The site on this response regulator from Methylococcaceae is a largely greasy helical face, flanked by a loop and dotted with polar side chains. A binder has to cover those nonpolar groups closely without stranding charges or hydrogen-bonding groups away from water.

The target: MSTRVLIVQDNPQNRYLLEFMLHSVGLTTLSASNGQLGLEVALSEQPDLILMDIQMPAMDGYETTRLLKQDPKTRDIPVIGVSSYAMASSRKQALEAGMVAYIEKPLIPETFLSQLEPFLP

The starting nanobody: EVQLVESGGGLVQPGGSLRLSCAASGRTSGIRLMGWFRQAPGKGRELVASITIRGGSTYYPDSVEGRFTISRDNAKRMVYLQMNSLRAEDTAVYYCAAIEVDEYGRVTLYWGQGTQVTVSS

Predicted complex (target, then binder):
């Protein structure tokens, strides 16, 4: 039984890239194209881990994570933020929103699993 | 820059076989992952096979496992998808895809133009 990772990302090419990389390391994926769908899929599918893009229109990754952590049915699902912005303030905001980690893009195929492994069941 | 050119698509009866080919050219030394996605009308692209360049590890979703086989010929810079026991639901445009990492660590997803596979009696 493979680990299921929810990708919350509004850009289709970035979703395909993450799917490709996650499957290459033996993980399976679910996808949501925005934060609101991310909440819905997390509740209904109960993924093992959420990769949350930070910059999304309307509801960004920080707000989406706060809402996930407010709901007892989803609060225990680890959320890893994924962003192109490698600012110290961004990492602090991710942790304050309830993310367990913050990973700077790009995600390199050879090292990708080791970045996720501490947070997999 | 990487260019990917697919060939081998066509019309085939249920239960039949096809072999797709993908020729990679350009700056191929940075390619880390190659694979095949497919896209049925009105749907997003679905990953159906991948192979890591180092180690040759493969992935297949349940929908094609046991029927599809990905392989690579390093000398010819070719990737192949052998599709056996084809079904109507395998009808789609098939896209070769590659993840390339450049000297600055930038990760890019490249696509071919696609080749049509139609499974029909």
């Amino acid at each position: 039984m493979s680990t299921r990772v929810l990708i919350v990302q509004d850009n289709p090419q970035n979703r395909y890239l993450l799917e490709f990389m996650l499957h290459s390391v033996g993980l399976t994926t679910l996808s949501a194209s925005n934060g609101q769908l991310g909440l819905e899929v997390a509740l209904s599918e109960q993924p093992d881990l959420i990769l949350m893009d930070i910059q999304m229109p309307a509801m960004d990754g920080y707000e989406t994570t706060r809402l996930l952590k407010q709901d007892p049915k989803t609060r225990d699902i680890p959320v890893i933020g994924v962003s192109s912005y490698a600012m110290a303030s961004s990492r602090k905001q991710a942790l304050e929103a309830g993310m367990v980690a913050y990973i700077e893009k790009p995600l390199i195929p050879e090292t990708f699993l080791s970045q996720l492994e501490p947070f997999l069941p | 820059e990487v260019q990917l050119v697919e060939s081998g698509g066509g019309l085939v009866q249920p239960g039949g076989s096809l072999r797709l080919s993908c020729a990679a050219s350009g700056r191929t030394s940075g390619i880390r992952l190659m694979g095949w996605f497919r896209q049925a009308p009105g749907k997003g692209r679905e990953l159906v096979a991948s192979i890591t360049i180092r180690g040759g590890s493969t992935y297949y979703p349940d929908s094609v496992e046991g029927r599809f086989t990905i392989s690579r010929d390093n000398a010819k810079r070719m990737v192949y998808l052998q599709m056996n026991s084809l079904r109507a639901e395998d009808t789609a445009v098939y896209y070769c895809a590659a993840i390339e990492v450049d000297e600055y660590g930038r990760v890019t997803l490249y696509w071919g133009q696609g080749t049509q596979v139609t499974v029909s009696s």

Residues are numbered sequentially along each chain, not by an antibody scheme. All structures and outcomes here were computed, with each effect coming from a comparison of predicted interfaces and none from measurement. Each mutant was built on the running best and compared with it.

## Mutant 1: position 109

Leu109Glu replaced a CDR3 leucine that lay against the target's Tyr16, Leu17 and Phe20. The predicted effect was strongly negative, and no reliable binding pose emerged. Burying a carboxylate among those side chains probably cost too much lost hydration.

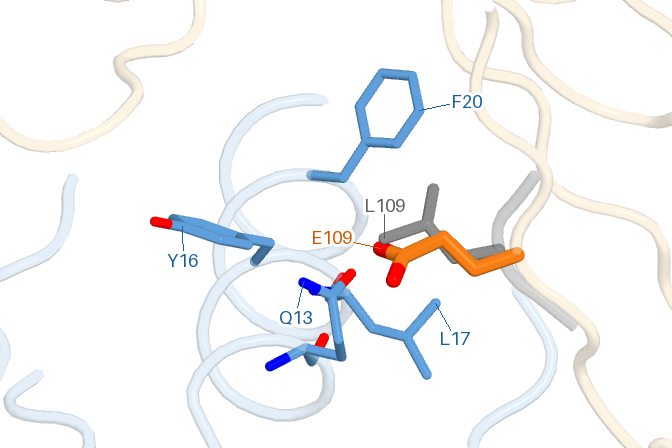
Leu109Glu laid onto the earlier pose near target Tyr16, Leu17 and Phe20, with the old side chain gray, the new one orange and the target's residues blue. In every panel, a dashed line is a polar contact in that particular model; the description keeps to bonds found in a majority of the models.

## Mutant 2: positions 34, 59 and 107

In Met34Leu + Tyr59His + Val107Trp, the methionine had grazed target Phe20, the tyrosine had hydrogen-bonded to target His23, and the valine had touched target Leu17. The predicted effect was negative. Yet His59 bonded to the target's backbone, and Trp107 spread across target Leu17, Met21 and Leu107 through Pro109. Broader contact was not enough, and no single mutation could be blamed.

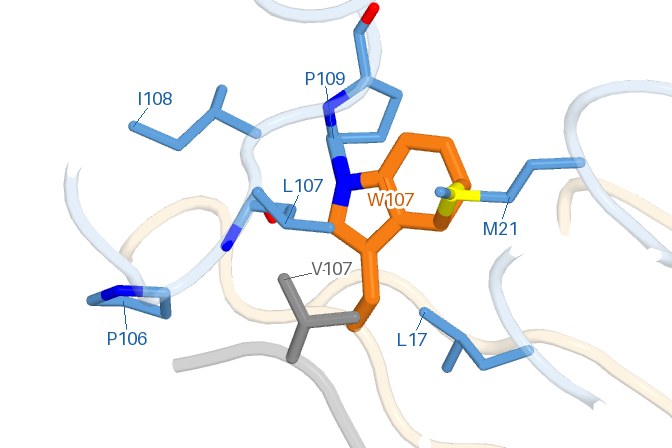
Val107Trp beside target Leu17, Met21, Leu107, Ile108 and Pro109.

## Mutant 3: position 50

Ser50Asp changed a CDR2 serine resting on target Phe20. This had a negative predicted effect. The aspartate touched target Phe20 and Ser24 but found no salt bridge, so its charge was probably poorly compensated.

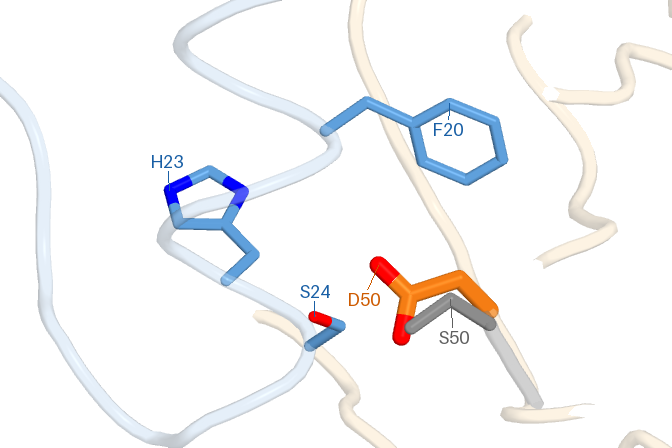
Ser50Asp near target Phe20, His23 and Ser24.

## Mutant 4: position 32

Arg32Trp altered a CDR1 arginine that formed a salt bridge with target Glu110. The predicted effect was positive, making this the running best. The tryptophan settled against target Met21 and Pro109. Covering those nonpolar groups was apparently worth more than an ion pair competing with water.

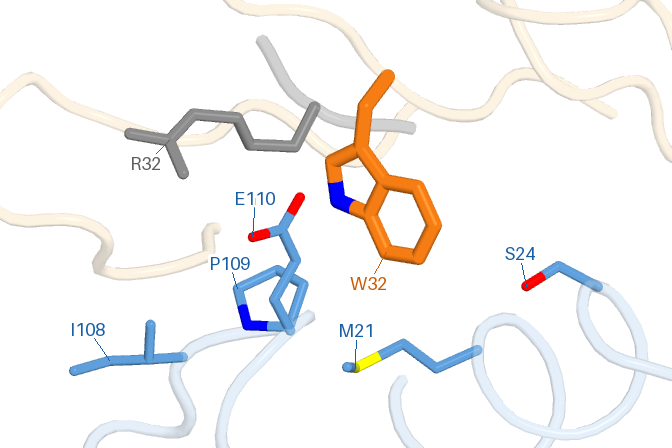
Arg32Trp with target Met21, Pro109 and Glu110.

## Mutant 5: positions 32, 33 and 107

Trp32Leu + Leu33His + Val107Ser changed residues that had touched, respectively, the target's Met21 and Pro109, its Phe20 and Ser24, and its Leu17, Leu107 and Pro109. Together they had a negative predicted effect. Leu32 made no stable contact and His33 kept only target Phe20, although Ser107 hydrogen-bonded to the backbone of target Leu107. Lost nonpolar coverage was a plausible cause, but the mutations could not be separated.

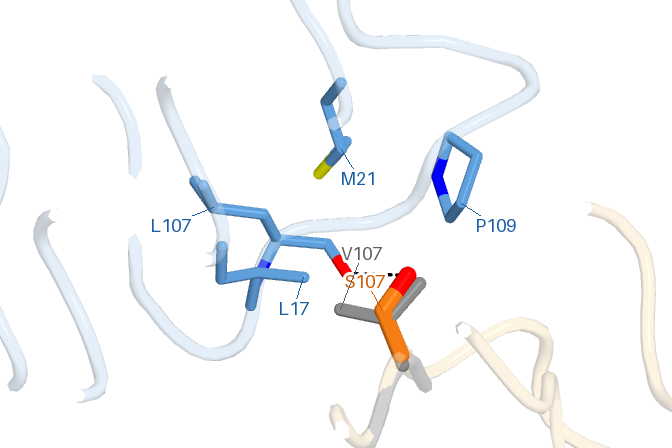
Val107Ser near target Leu17, Leu107 and Pro109.

## Mutant 6: position 109

Leu109Gln put a neutral amide in place of the leucine covering target Tyr16, Leu17 and Phe20. The predicted effect was large and negative. Glutamine bonded to the backbone of target Leu17 but let go of both aromatic rings. Even without a charge, a polar group seemed a poor trade for that packing.

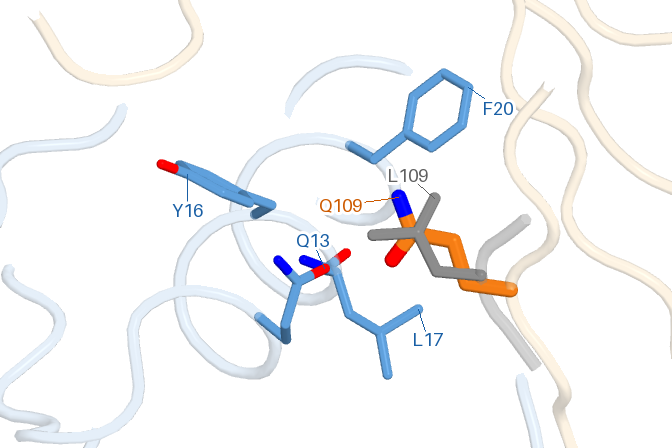
Leu109Gln among target Tyr16, Leu17 and Phe20.

## Mutant 7: position 35

Gly35Lys added a long, charged side chain where the binder had only brushed target Phe20. The predicted effect was sharply negative, leaving no trustworthy pose. The glycine probably left room for the target's ring, room that a lysine would fill.

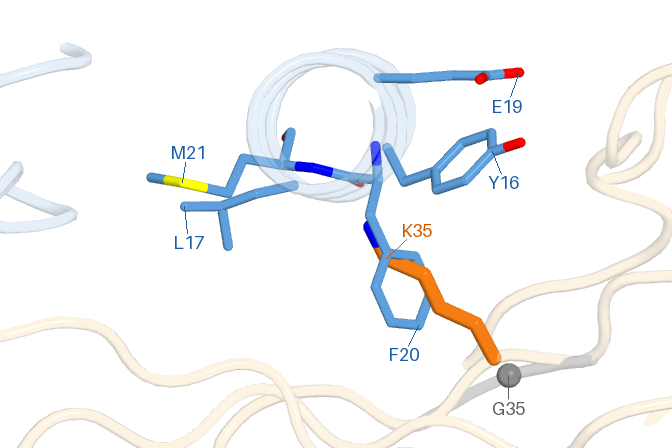
Gly35Lys laid onto the earlier pose near target Leu17, Phe20 and Met21.

## Mutant 8: positions 33, 35 and 98

Leu33Ile + Gly35Asn + Ala98Asn surrounded target Phe20: the leucine had touched it and target Ser24, while the other two had skimmed it. The combination had a strongly negative predicted effect and could not be placed with confidence. Crowding the ring with polar amides was a likely cause, though none of the three was tested alone.

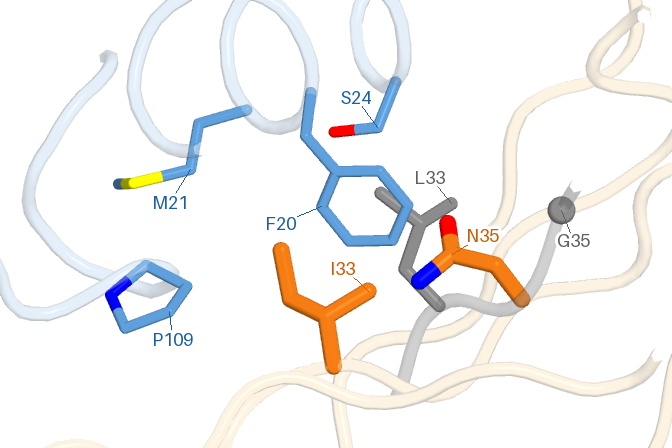
Leu33Ile + Gly35Asn near target Phe20, Met21 and Ser24.

## Mutant 9: positions 33, 105 and 106

Next came Leu33Ile + Gly105His + Arg106Gly. The leucine had met target Phe20 and Ser24; in CDR3, the glycine had grazed target Leu107 through Pro109 and the arginine had leaned on target Pro106. The predicted effect was positive, and all three were carried forward.

Ile33 kept the leucine's partners, while His105 and Gly106 touched the target's loop only lightly. Elsewhere, binder Ser50 gained a hydrogen bond to target Ser24, and binder Val107 reached target Met21. The interface may have reseated, but the credit belonged to the set.

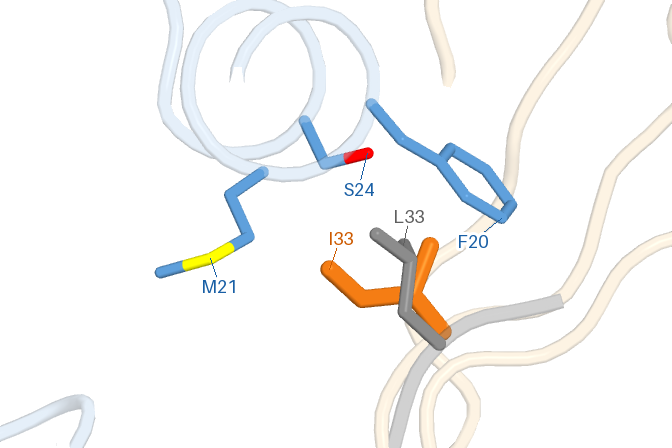
Leu33Ile beside target Phe20, Met21 and Ser24.

## Mutant 10: positions 98, 101 and 109

Ala98Pro + Val101Ala + Leu109Val changed an alanine at the fringe of target Phe20, a valine on target Pro109, and the leucine on target Tyr16, Leu17 and Phe20. The predicted effect was heavily negative, with no dependable pose. Shorter side chains could have left gaps, and proline could have distorted the base of CDR3.

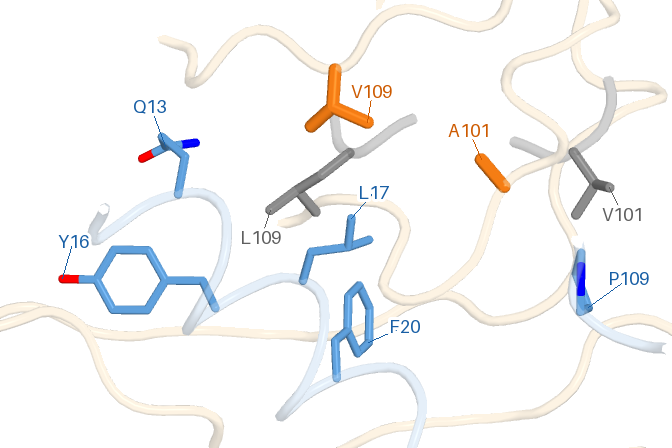
Leu109Val + Val101Ala laid onto the earlier pose near target Tyr16, Leu17, Phe20 and Pro109.

## Mutant 11: position 103

Glu103Val swapped out a CDR3 glutamate in glancing contact with target Ile108. Its predicted effect was negative. Valine made the same faint contact, so the contacts did not explain the loss.

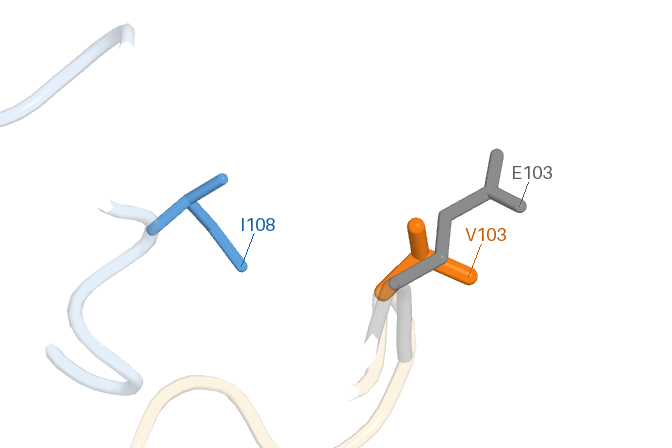
Glu103Val near target Ile108.

## Mutant 12: position 106

Gly106Tyr placed a ring where glycine had skirted target Pro106, Leu107 and Ile108. A large negative effect was predicted. Tyrosine packed against target Pro106, but binder Ile99 and Val107 lost target Met21, and the Ser50 hydrogen bond disappeared. The added bulk seemed to shift the binder off better contacts.

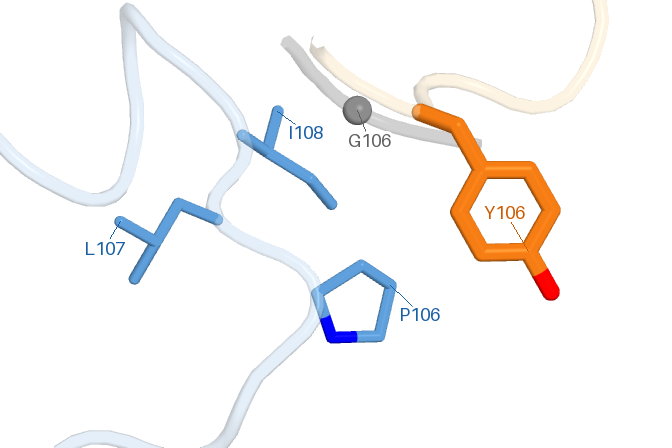
Gly106Tyr beside target Pro106, Leu107 and Ile108.

## Mutant 13: position 33

Ile33Ala trimmed the side chain lying on target Phe20 and Ser24. The predicted effect was positive, and this became the running best. Alanine still touched target Phe20, and binder Trp32 and Thr52 now reached target Ser24, although binder Val107 lost target Met21. The smaller residue probably let its neighbours close in on the helix.

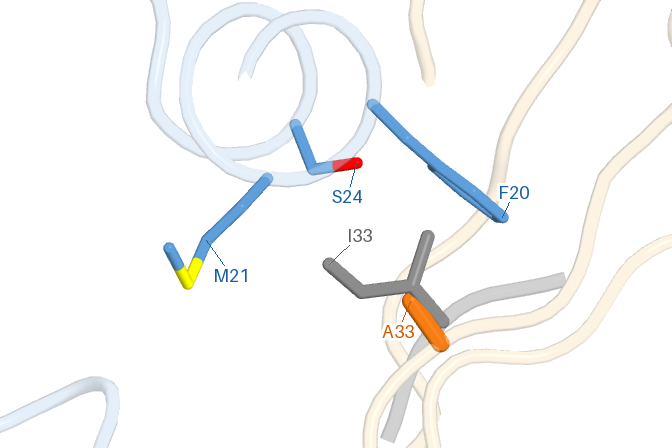
Ile33Ala near target Phe20, Met21 and Ser24.

## Mutant 14: position 106

Gly106Ile introduced a branched side chain at the glycine bordering target Pro106 through Ile108. The predicted effect was strongly negative. Isoleucine hardly reached target Pro106, and binder Val107 lost its packing and backbone hydrogen bond with target Leu107. As with tyrosine, the damage appeared elsewhere, suggesting that this version of CDR3 relied on glycine's small size or flexibility.

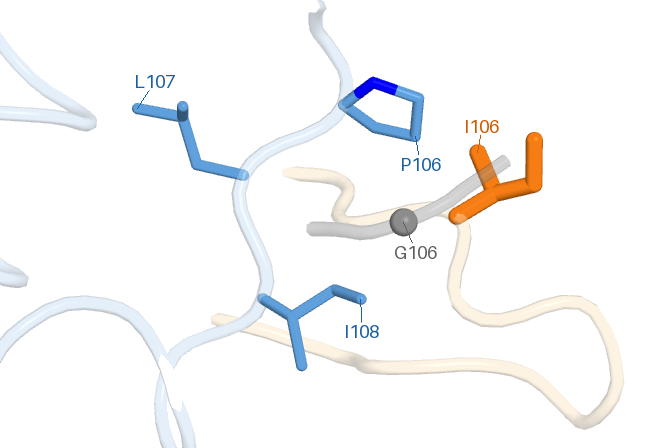
Gly106Ile beside target Pro106, Leu107 and Ile108.

## Mutant 15: position 107

Val107Ser, now on its own, replaced a valine that touched target Leu17, Leu107 and Pro109 and paired backbone to backbone with that Leu107. The predicted effect was neutral, so valine stayed. Serine kept target Leu17 and the backbone pairing, and added a hydrogen bond to target Leu107 that may have offset the lost packing. This hinted that mutant 5 had suffered from its CDR1 mutations, though the background differed.

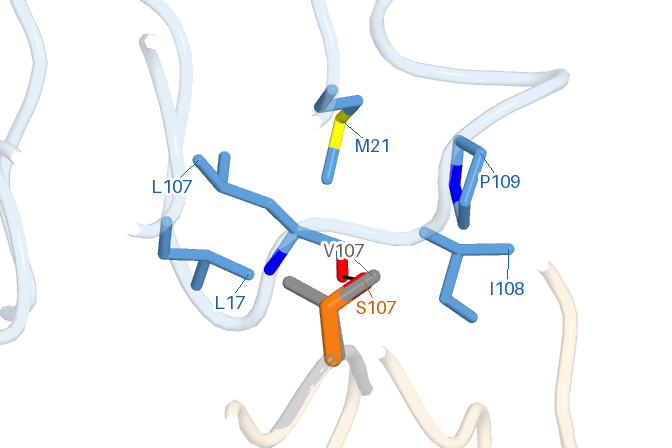
Val107Ser with target Leu17, Leu107 and Pro109.

## Mutant 16: positions 32, 102 and 109

In Trp32Tyr + Asp102Ser + Leu109Val, the tryptophan had covered target Met21, Ser24, Val25 and Pro109, the aspartate had brushed target Ile108, and the leucine had held target Tyr16, Leu17 and Phe20. The predicted effect was severely negative, and no convincing pose remained. Leu109Val had also featured in mutant 10, making it a suspect, but it was never isolated.

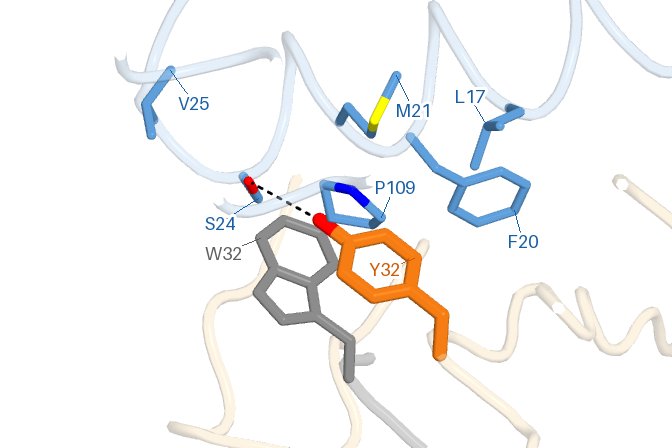
Trp32Tyr near target Met21, Ser24, Val25 and Pro109.

## Mutant 17: positions 32, 59 and 106

Trp32Val + Tyr59Trp + Gly106Lys changed that same tryptophan, the tyrosine on target His23, and the glycine beside the target's loop. Here the predicted effect was large and negative. Trp59 kept target His23, but neither Val32 nor Lys106 held a lasting contact. The binder's hydrogen bonds to target Ser24 and Leu107 vanished too. Shrinking position 32 and enlarging position 106 may both have contributed.

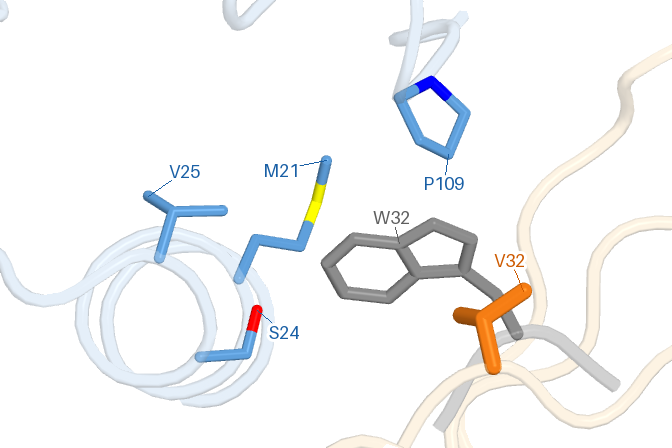
Trp32Val near target Met21, Ser24, Val25 and Pro109.

## Mutant 18: position 109

Leu109Phe offered target Tyr16, Leu17 and Phe20 an aromatic ring in place of leucine. The predicted effect was strongly negative. Phenylalanine kept both target rings and reached target Gln13, but lost target Leu17. Binder Trp32, Ser50 and Ile99 also gave up contacts, suggesting that this spot needed leucine's shape as well as its greasiness.

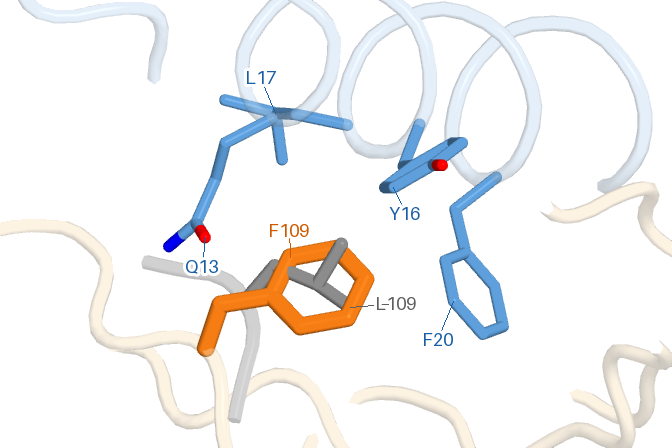
Leu109Phe among target Gln13, Tyr16, Leu17 and Phe20.

## What the predictions favored

The overall best was mutant 13, carrying Arg32Trp + Leu33Ala + Gly105His + Arg106Gly. Its interface was modelled with confidence, and the combined predicted effect relative to the start was large and positive.

Its sequence: EVQLVESGGGLVQPGGSLRLSCAASGRTSGIWAMGWFRQAPGKGRELVASITIRGGSTYYPDSVEGRFTISRDNAKRMVYLQMNSLRAEDTAVYYCAAIEVDEYHGVTLYWGQGTQVTVSS

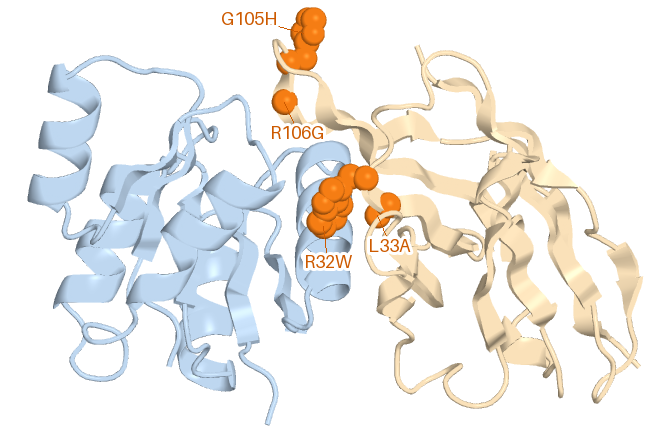
The final complex, with the target pale blue, the binder pale orange and side chains that differ from the start as orange spheres.

The predictions favored a close nonpolar fit around the target's Tyr16, Leu17, Phe20 and Met21. Binder Leu109 was central, outperforming charged, polar and aromatic replacements. The binder's Phe37, Leu47, Ala97, Ile99 and Trp111 completed that surface, though they were never varied.

Elsewhere on the binder, the predictions favored a broad tryptophan at 32, bridging target Met21 and Pro109, with a small alanine beside it at 33. They preferred glycine at 35 and 106, and serine at 50, bonding to target Ser24. Position 107 accepted valine or serine, both keeping the backbone pairing with target Leu107.

What they disfavored was charge beside target Phe20, bulk at those glycines, and new contacts bought by loosening the existing fit.